# Mutating a nanobody against a chalcone isomerase family protein

The starting design is a nanobody (VHH) that sets all three of its binding loops, CDR1 to CDR3, against a chalcone isomerase family protein from Comamonadaceae.

Starting design: QVQLQESGGGLVQAGGSLRLSCAASGRASDIFLAGWFRKAPGKEREFVAAILLDVGATYYADSVKGRFAFSRDNAKNTVYLQMNSLKPEDTAVYYCVAALIYPPSILRPGEYDYWGQGTQVTVSS

Target: MAGEGVLRFLGFEIYRARLWVQPGFDADNYTAQPLALELTYQRNFTAEAIAKRSIEEMRRVGSFTPQQATGWQQALQAALPDVKPGDRLLGLYQPGAGAVFKMGGRVVGEVPDAEFSRLFFGIWLSPQTSEPGLRQALIAMTRPAGQP

Backbone model:
Amino acid sequence: MAGEGVLRFLGFEIYRARLWVQPGFDADNYTAQPLALELTYQRNFTAEAIAKRSIEEMRRVGSFTPQQATGWQQALQAALPDVKPGDRLLGLYQPGAGAVFKMGGRVVGEVPDAEFSRLFFGIWLSPQTSEPGLRQALIAMTRPAGQP
Amino acid sequence: QVQLQESGGGLVQAGGSLRLSCAASGRASDIFLAGWFRKAPGKEREFVAAILLDVGATYYADSVKGRFAFSRDNAKNTVYLQMNSLKPEDTAVYYCVAALIYPPSILRPGEYDYWGQGTQVTVSS
Repeated sequence: MAGEGVLRFLGFEIYRARLWVQPGFDADNYTAQPLALELTYQRNFTAEAIAKRSIEEMRRVGSFTPQQATGWQQALQAALPDVKPGDRLLGLYQPGAGAVFKMGGRVVGEVPDAEFSRLFFGIWLSPQTSEPGLRQALIAMTRPAGQP
Repeated sequence: QVQLQESGGGLVQAGGSLRLSCAASGRASDIFLAGWFRKAPGKEREFVAAILLDVGATYYADSVKGRFAFSRDNAKNTVYLQMNSLKPEDTAVYYCVAALIYPPSILRPGEYDYWGQGTQVTVSS
């Protein structure tokens, strides 16, 4: 585990996030290696609402056309479940392969688009994230122990 | 697929009180954040108050803090805004609003997906 943190809205927990990476993971080049991001939700949200919010956050990470935005929002909405408190949603990033989503050990959906996947996981891992404190918490253990 | 219907507006003298209601229908159980905005003639839409429905936590604009109280009845999918000590500058059309997920800012009207038709509040001096 490379780290964990909490997304809060107005002081209230929305979800806990945990990042798993391979040894030697470079947070400044996160798109080059596989990773897993697990969100444990503390609130109810629909797949539709999550997808819309995700596309909005992806705009901070990179540029894409309105056509890509529409298609990606529809694909992500179809790939995600609705969530309720305690649900754990696992997102898998594989370079070049798109995004795969799991819940309870089962694939619940995927978006097979590598450009989407780089931007989507950039929501948490890009330096342009809207939540730089959460990013720092997620990557906190990527530094070798004992280095100054 | 959320519909919002305000009621309770009207004419009141300064110092008086009104209670606004907002009933939600359709996918009302999916609402994460409900709120009120107001629009006075010649002014932009202004944030008034918001509530996180599942926990009941409330937030107010500085101009109404201490005078307005937001509450809810989840069984009826209804929220209320108690407006006390009303002033002429509170005169506006009041809009109930809703969002299905945490927005980047509660203060901006564009962050809310659903809007009611509005109810007029007029405070005479």

Residues are numbered sequentially along each chain, not by an antibody scheme. The target offers a hydrophobic patch (L7, F9, L10, F12, I14 and F45) beside a helix bearing E48, A49, I50, K52 and R53. CDR2 lies over L10 and F12, while CDR1 and CDR3 reach both patch and helix. All structures and effects described here come from computational prediction, not measurement.

## 1. G110→S

Binder G110, in CDR3, has no lasting contact with the target. What consequence does G110→S have for binding?

Essentially none is predicted. The serine also stays clear of the target, which probably explains the result. Binder Y59 loses its hydrogen bond to the backbone of target L10, at no evident cost. The starting design remains the baseline, the best design so far.

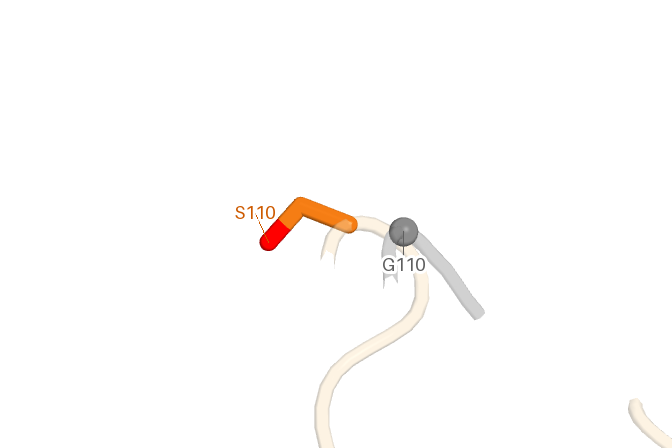
G110→S, with the old side chain gray and the new one orange; target residues, blue in close-ups, are too distant to appear here. These views use one predicted model apiece and draw its polar contacts as dashes; the discussion ignores those that don't recur across predictions.

## 2. I101→F and P104→S

In CDR3, I101 nestles among target F45, A49, I50 and R53, and P104 rests on R53. Do I101→F and P104→S make a better binder?

No, the prediction is a worse one, and both are dropped. The variant cannot be placed reliably on the target. Phenylalanine may crowd the helix, but the serine could share the blame.

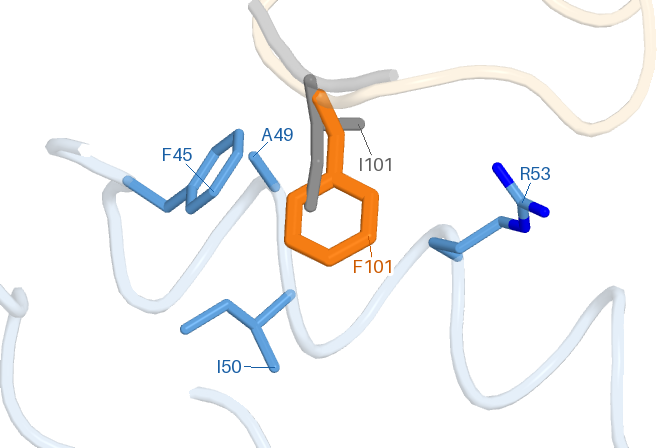
I101→F beside target F45, A49, I50 and R53.

## 3. I101→Y and Y102→L

Next to the helix-facing I101, binder Y102 touches target L7, F9, I14, F45 and R53, with a backbone hydrogen bond to R53. How would you describe the impact of I101→Y with Y102→L?

Strongly negative, by prediction, so the baseline stands. No dependable pose emerges. The pair adds bulk by the helix and removes a ring from the hydrophobic patch, and either could be costly.

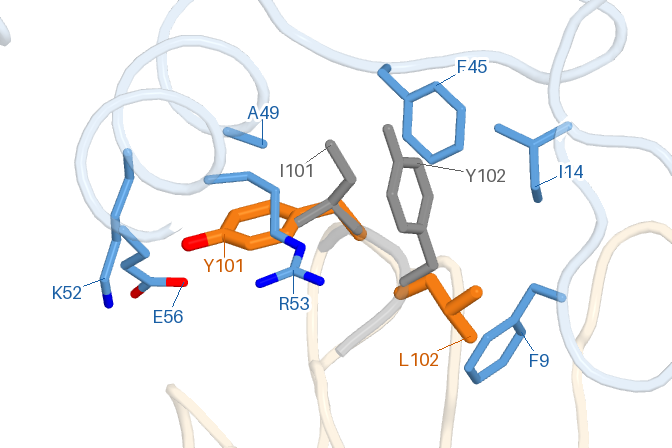
I101→Y and Y102→L, overlaid on the baseline pose near target F9, I14, F45, A49 and R53.

## 4. F32→V

In CDR1, F32 lies against target F9, I14, R43 and F45. Does F32→V reduce the binder's affinity?

Yes, predicted affinity falls sharply, and F32 stays. The binding position becomes uncertain. Valine is hydrophobic too, but probably too short to span the surface that the ring covers.

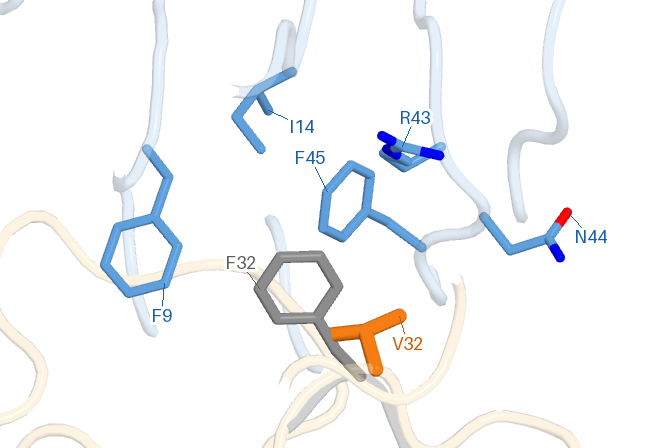
F32→V among target F9, I14, R43, N44 and F45.

## 5. P104→H and I106→M

In CDR3, P104 meets target R53, and I106 meets target F9 and L10. What do P104→H and I106→M do to binding?

Predicted binding becomes stronger, and this variant is the new baseline. H104 grazes target R53, E57, R60 and S130, while M106 keeps only L10. Binder Y59 loses its hydrogen bond to L10. Histidine may suit these polar surroundings better than proline, although its effect cannot be separated from methionine's.

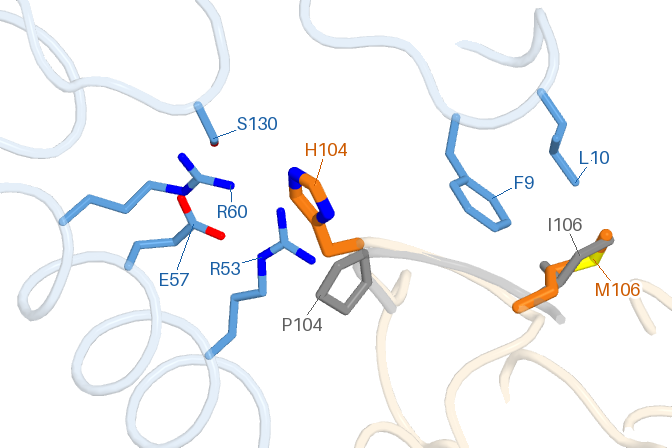
P104→H and I106→M with target F9, L10, R53, E57, R60 and S130.

## 6. V55→P and I101→G

V55, in CDR2, touches target F12, and binder I101 sits against F45 and the helix. Do V55→P and I101→G improve the binder?

No, it is predicted to be about the same, and neither is kept. P55 still touches F12, while G101 only brushes F45 and A49. Binder D54 trades its packing against target R43 for a backbone hydrogen bond. The isoleucine side chain seems dispensable, unless the proline compensates for its loss.

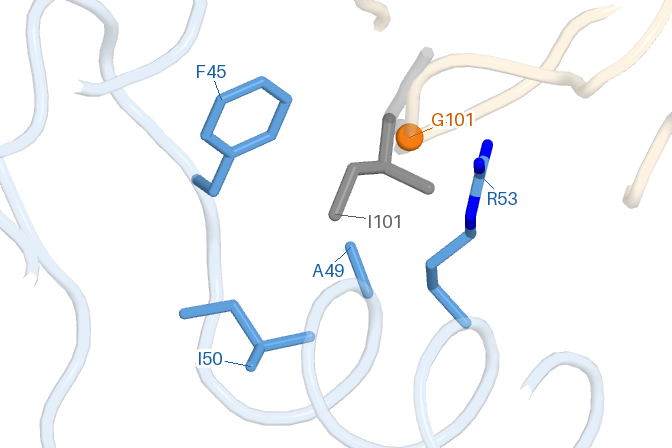
I101→G facing target F45, A49, I50 and R53.

## 7. L52→S and I101→R

L52, in CDR2, covers target F9 and F12, and binder I101 has target R53 among its neighbors. What is the likely impact of L52→S with I101→R?

The computed impact is very negative, with no trustworthy pose, and the baseline holds. Serine probably gives up hydrophobic contact, while arginine would bring bulk and positive charge near target K52 and R53.

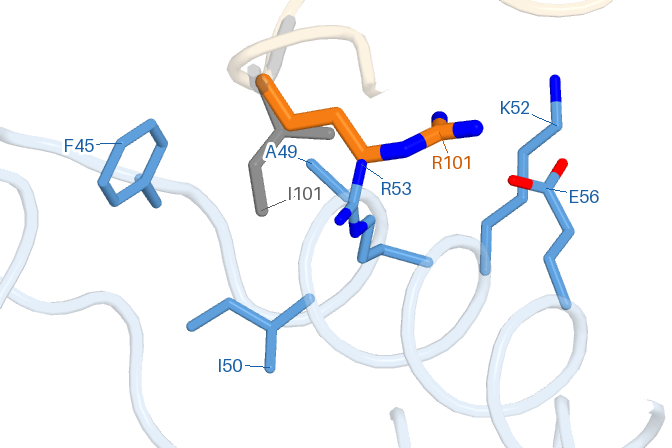
I101→R, overlaid on the baseline pose near target F45, A49, K52, R53 and E56.

## 8. D54→M

In CDR2, D54 lies against target R43 and forms a salt bridge with it. Does D54→M lower affinity?

Yes, it greatly lowers the modelled affinity, so D54 stays. The variant finds no well-defined position. Uncharged methionine cannot form the salt bridge, which suggests that this charge pair helps anchor CDR2.

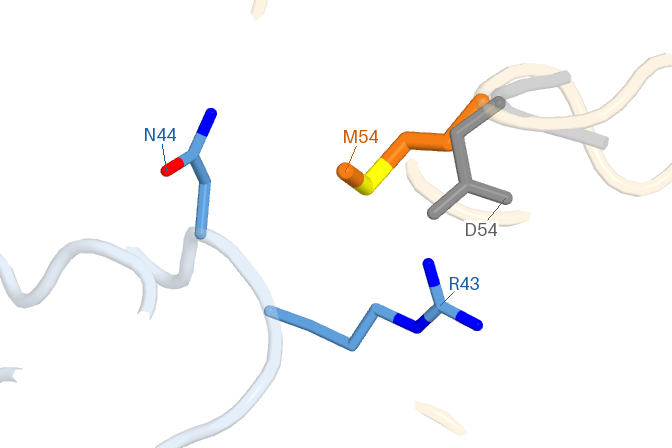
D54→M next to target R43 and N44.

## 9. P103→I

In CDR3, P103 rests on target F9. What consequence does P103→I have for binding?

Binding is predicted to strengthen, and I103 joins the baseline. It still contacts F9, which binder L33 now reaches too. The starting design's salt bridge between binder R27 and target E48 reappears, and binder E111 no longer sits close to the like-charged target E56. Isoleucine may cover F9 better, or removing proline's rigid ring may let the loop settle.

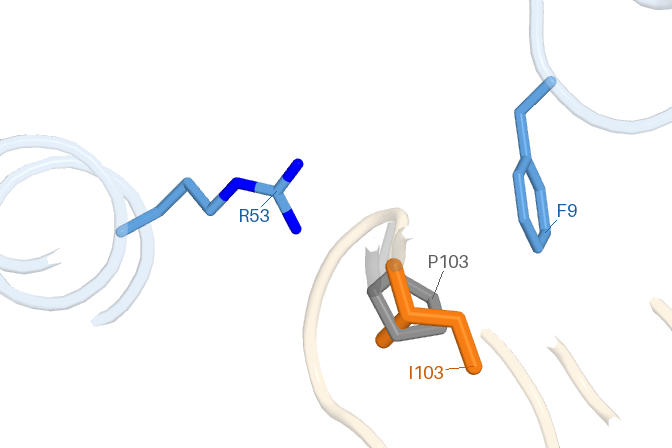
P103→I with target F9 and R53.

## 10. R27→K and A57→W

R27, in CDR1, pairs with target E48, and A57, in CDR2, touches target F12. Do R27→K and A57→W make a better binder?

No, a far worse one is predicted, and both are discarded. Its placement is too uncertain to read contacts from. Lysine preserves the charge, so a tryptophan crowding F12 is the likelier cause, though neither is tested alone.

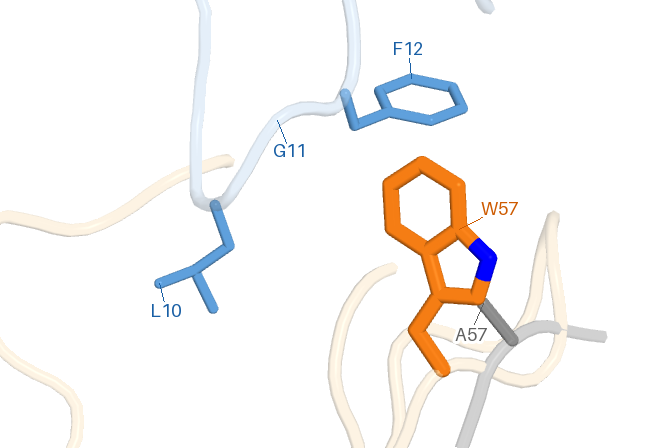
A57→W beside target L10, G11 and F12.

## 11. L100→Y

In CDR3, L100 makes only glancing contact with target F45 and A49. How would you describe the impact of L100→Y?

Negative, the prediction says, and L100 stays. The tyrosine settles against A49 and no longer reaches F45. These contacts do not clearly explain the loss.

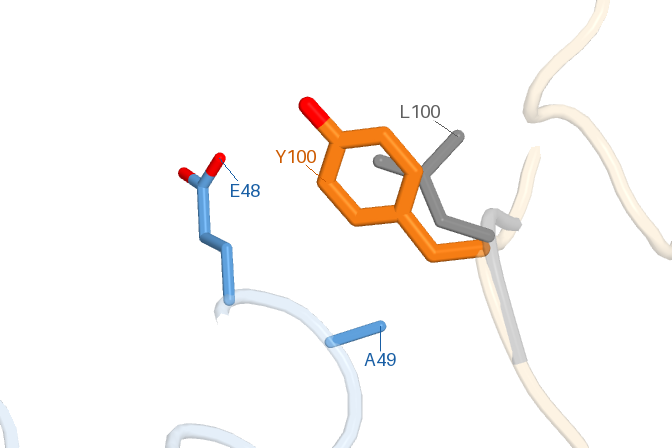
L100→Y near target E48 and A49.

## 12. L52→M and D54→W

In CDR2, L52 touches target F9, L10 and F12, and D54 pairs with target R43. Do L52→M and D54→W reduce affinity?

Yes, expected affinity drops steeply, and the baseline is unchanged. No reliable pose is found. As in variant 8, losing the aspartate could be enough, so the effect of M52 is unknown.

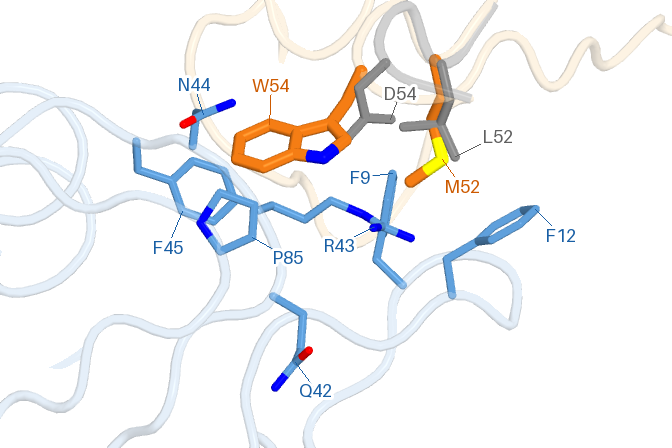
L52→M and D54→W, overlaid on the baseline pose near target F9, F12, R43 and F45.

## 13. Y59→F and H104→Q

Y59, in CDR2, leans on target L10. In the current baseline, binder H104 hydrogen-bonds to target R53 and E57 and touches S130. What do Y59→F and H104→Q do to binding?

Modelled binding becomes stronger, and both enter the baseline. F59 keeps the L10 contact, Q104 only skims R53, E57, R60 and S130, and binder Y102 loses its backbone hydrogen bond to R53. The Y59 hydroxyl, no longer bonded to the target, may have been expendable. Still, the contacts do not explain the gain, and neither mutation can be credited alone.

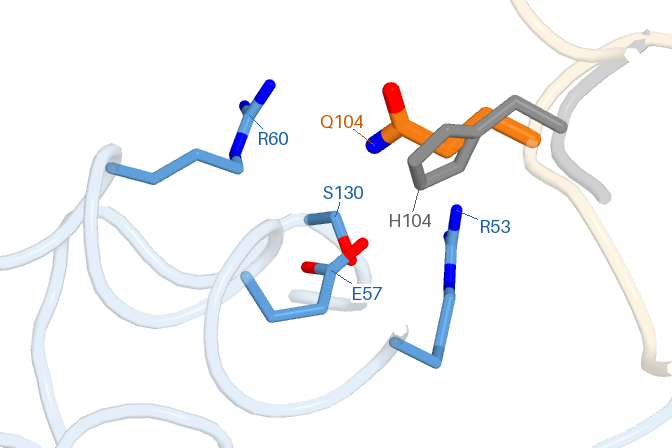
H104→Q among target R53, E57, R60 and S130.

## 14. F32→V and Y102→H

Binder F32 and Y102 both press against target F9, I14 and F45. Is the binder better with F32→V and Y102→H?

No, it is predicted to be much worse, with no settled pose, and neither is kept. F32→V was damaging alone. A smaller, more polar ring at 102 may add to the harm, but this pair cannot show that.

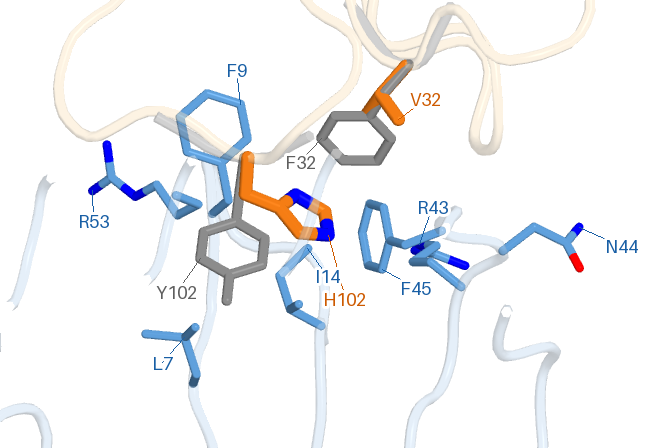
F32→V and Y102→H, overlaid on the baseline pose near target L7, F9, I14, R43 and F45.

## 15. Y102→F and I103→V

In CDR3, Y102 contacts target L7, F9, I14, F45 and R53, and I103 contacts F9. How would you judge the impact of Y102→F with I103→V?

Strongly negative, as computed, so the baseline stands. Both new residues keep the same partners, so the contacts offer no explanation. The tyrosine's hydroxyl, the isoleucine's extra carbon or both may matter to the fit.

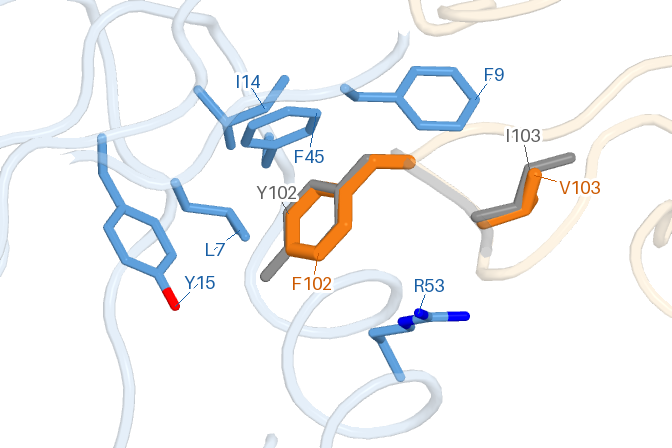
Y102→F and I103→V with target L7, F9, I14, Y15, F45 and R53.

## 16. L52→I and Q104→S

Binder L52 lies on target F9, L10 and F12, while Q104 lightly touches the area around target R53. Do L52→I and Q104→S reduce affinity?

Yes, predicted affinity falls, and both are dropped. I52 keeps the same partners, and S104 even hydrogen-bonds to R53, so the cause is unclear. Isoleucine's branching near the backbone may fit less well, though serine at 104 also accompanied the loss in variant 2.

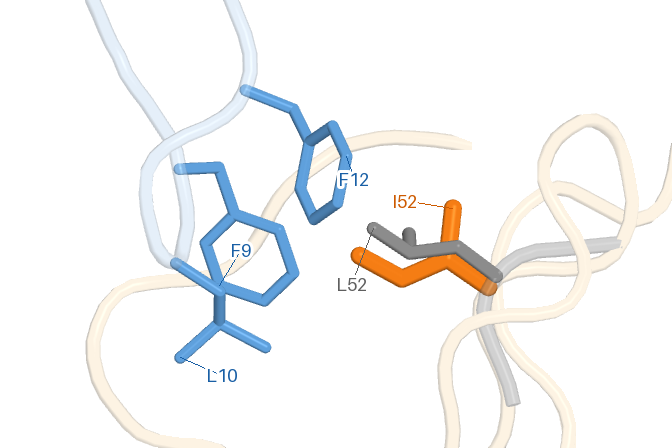
L52→I against target F9, L10 and F12.

## 17. L52→I and I103→P

Binder L52 and I103 both touch target F9, with L52 also reaching L10 and F12. What consequence do L52→I and I103→P have for binding?

Predicted binding becomes much weaker, and the baseline stays. I52 loses L10, while P103 keeps F9. Binder E111 loses a salt bridge to target R53, although Y102 and Q104 gain hydrogen bonds and binder D113 is no longer near the like-charged target E56. Undoing the favorable mutation of variant 9 probably contributes, and I52 may as well.

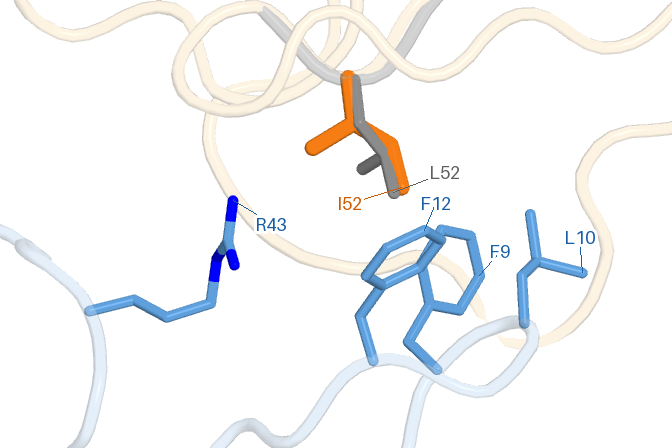
L52→I with target F9, L10, F12 and R43.

## What this target wants from a binder

The best design is variant 13, which differs from the start by Y59→F, P103→I, P104→Q and I106→M. It is predicted to bind far better than the starting design, with moderate confidence in the modelled interface.

Final design: QVQLQESGGGLVQAGGSLRLSCAASGRASDIFLAGWFRKAPGKEREFVAAILLDVGATFYADSVKGRFAFSRDNAKNTVYLQMNSLKPEDTAVYYCVAALIYIQSMLRPGEYDYWGQGTQVTVSS

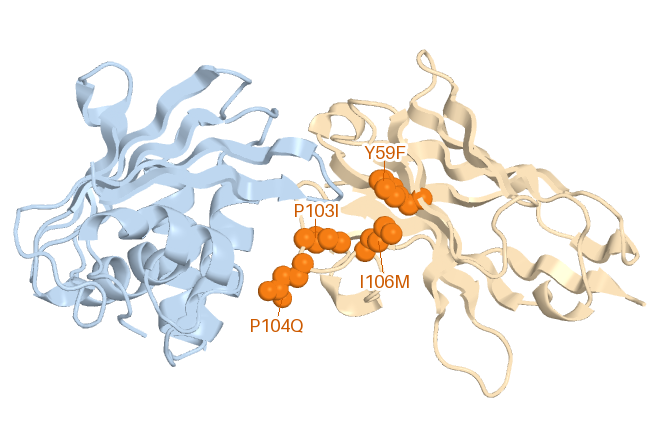
The final complex, with the target pale blue, the binder pale orange and the side chains that differ from the start as orange spheres.

The predictions favor close hydrophobic cover of the patch around target F9, flanked by charge pairs. Single mutations give the clearest evidence: the binder does best with an aromatic F32 against F9, I14 and F45, an acidic D54 opposite R43, isoleucine rather than proline at 103, and leucine rather than tyrosine at 100.

Paired mutations more tentatively favor keeping binder Y102 on the patch, and L52 and a small A57 by target F12. They also favor hydrophobic F59 and M106 on target L10, and a polar Q104 near target R53 and E57. Binder R27, E111 and D113 form salt bridges with target E48, R53 and K52, respectively, though their separate worth is untested.

The predictions argue against shrinking F32 or replacing D54 with a hydrophobic residue. Less certainly, they argue against serine at 104 and large side chains at 57 or 101, although 101 tolerates glycine alongside P55. Even conservative trimming of 102 and 103 together is disfavored, so keeping the same contacts does not guarantee the same predicted binding.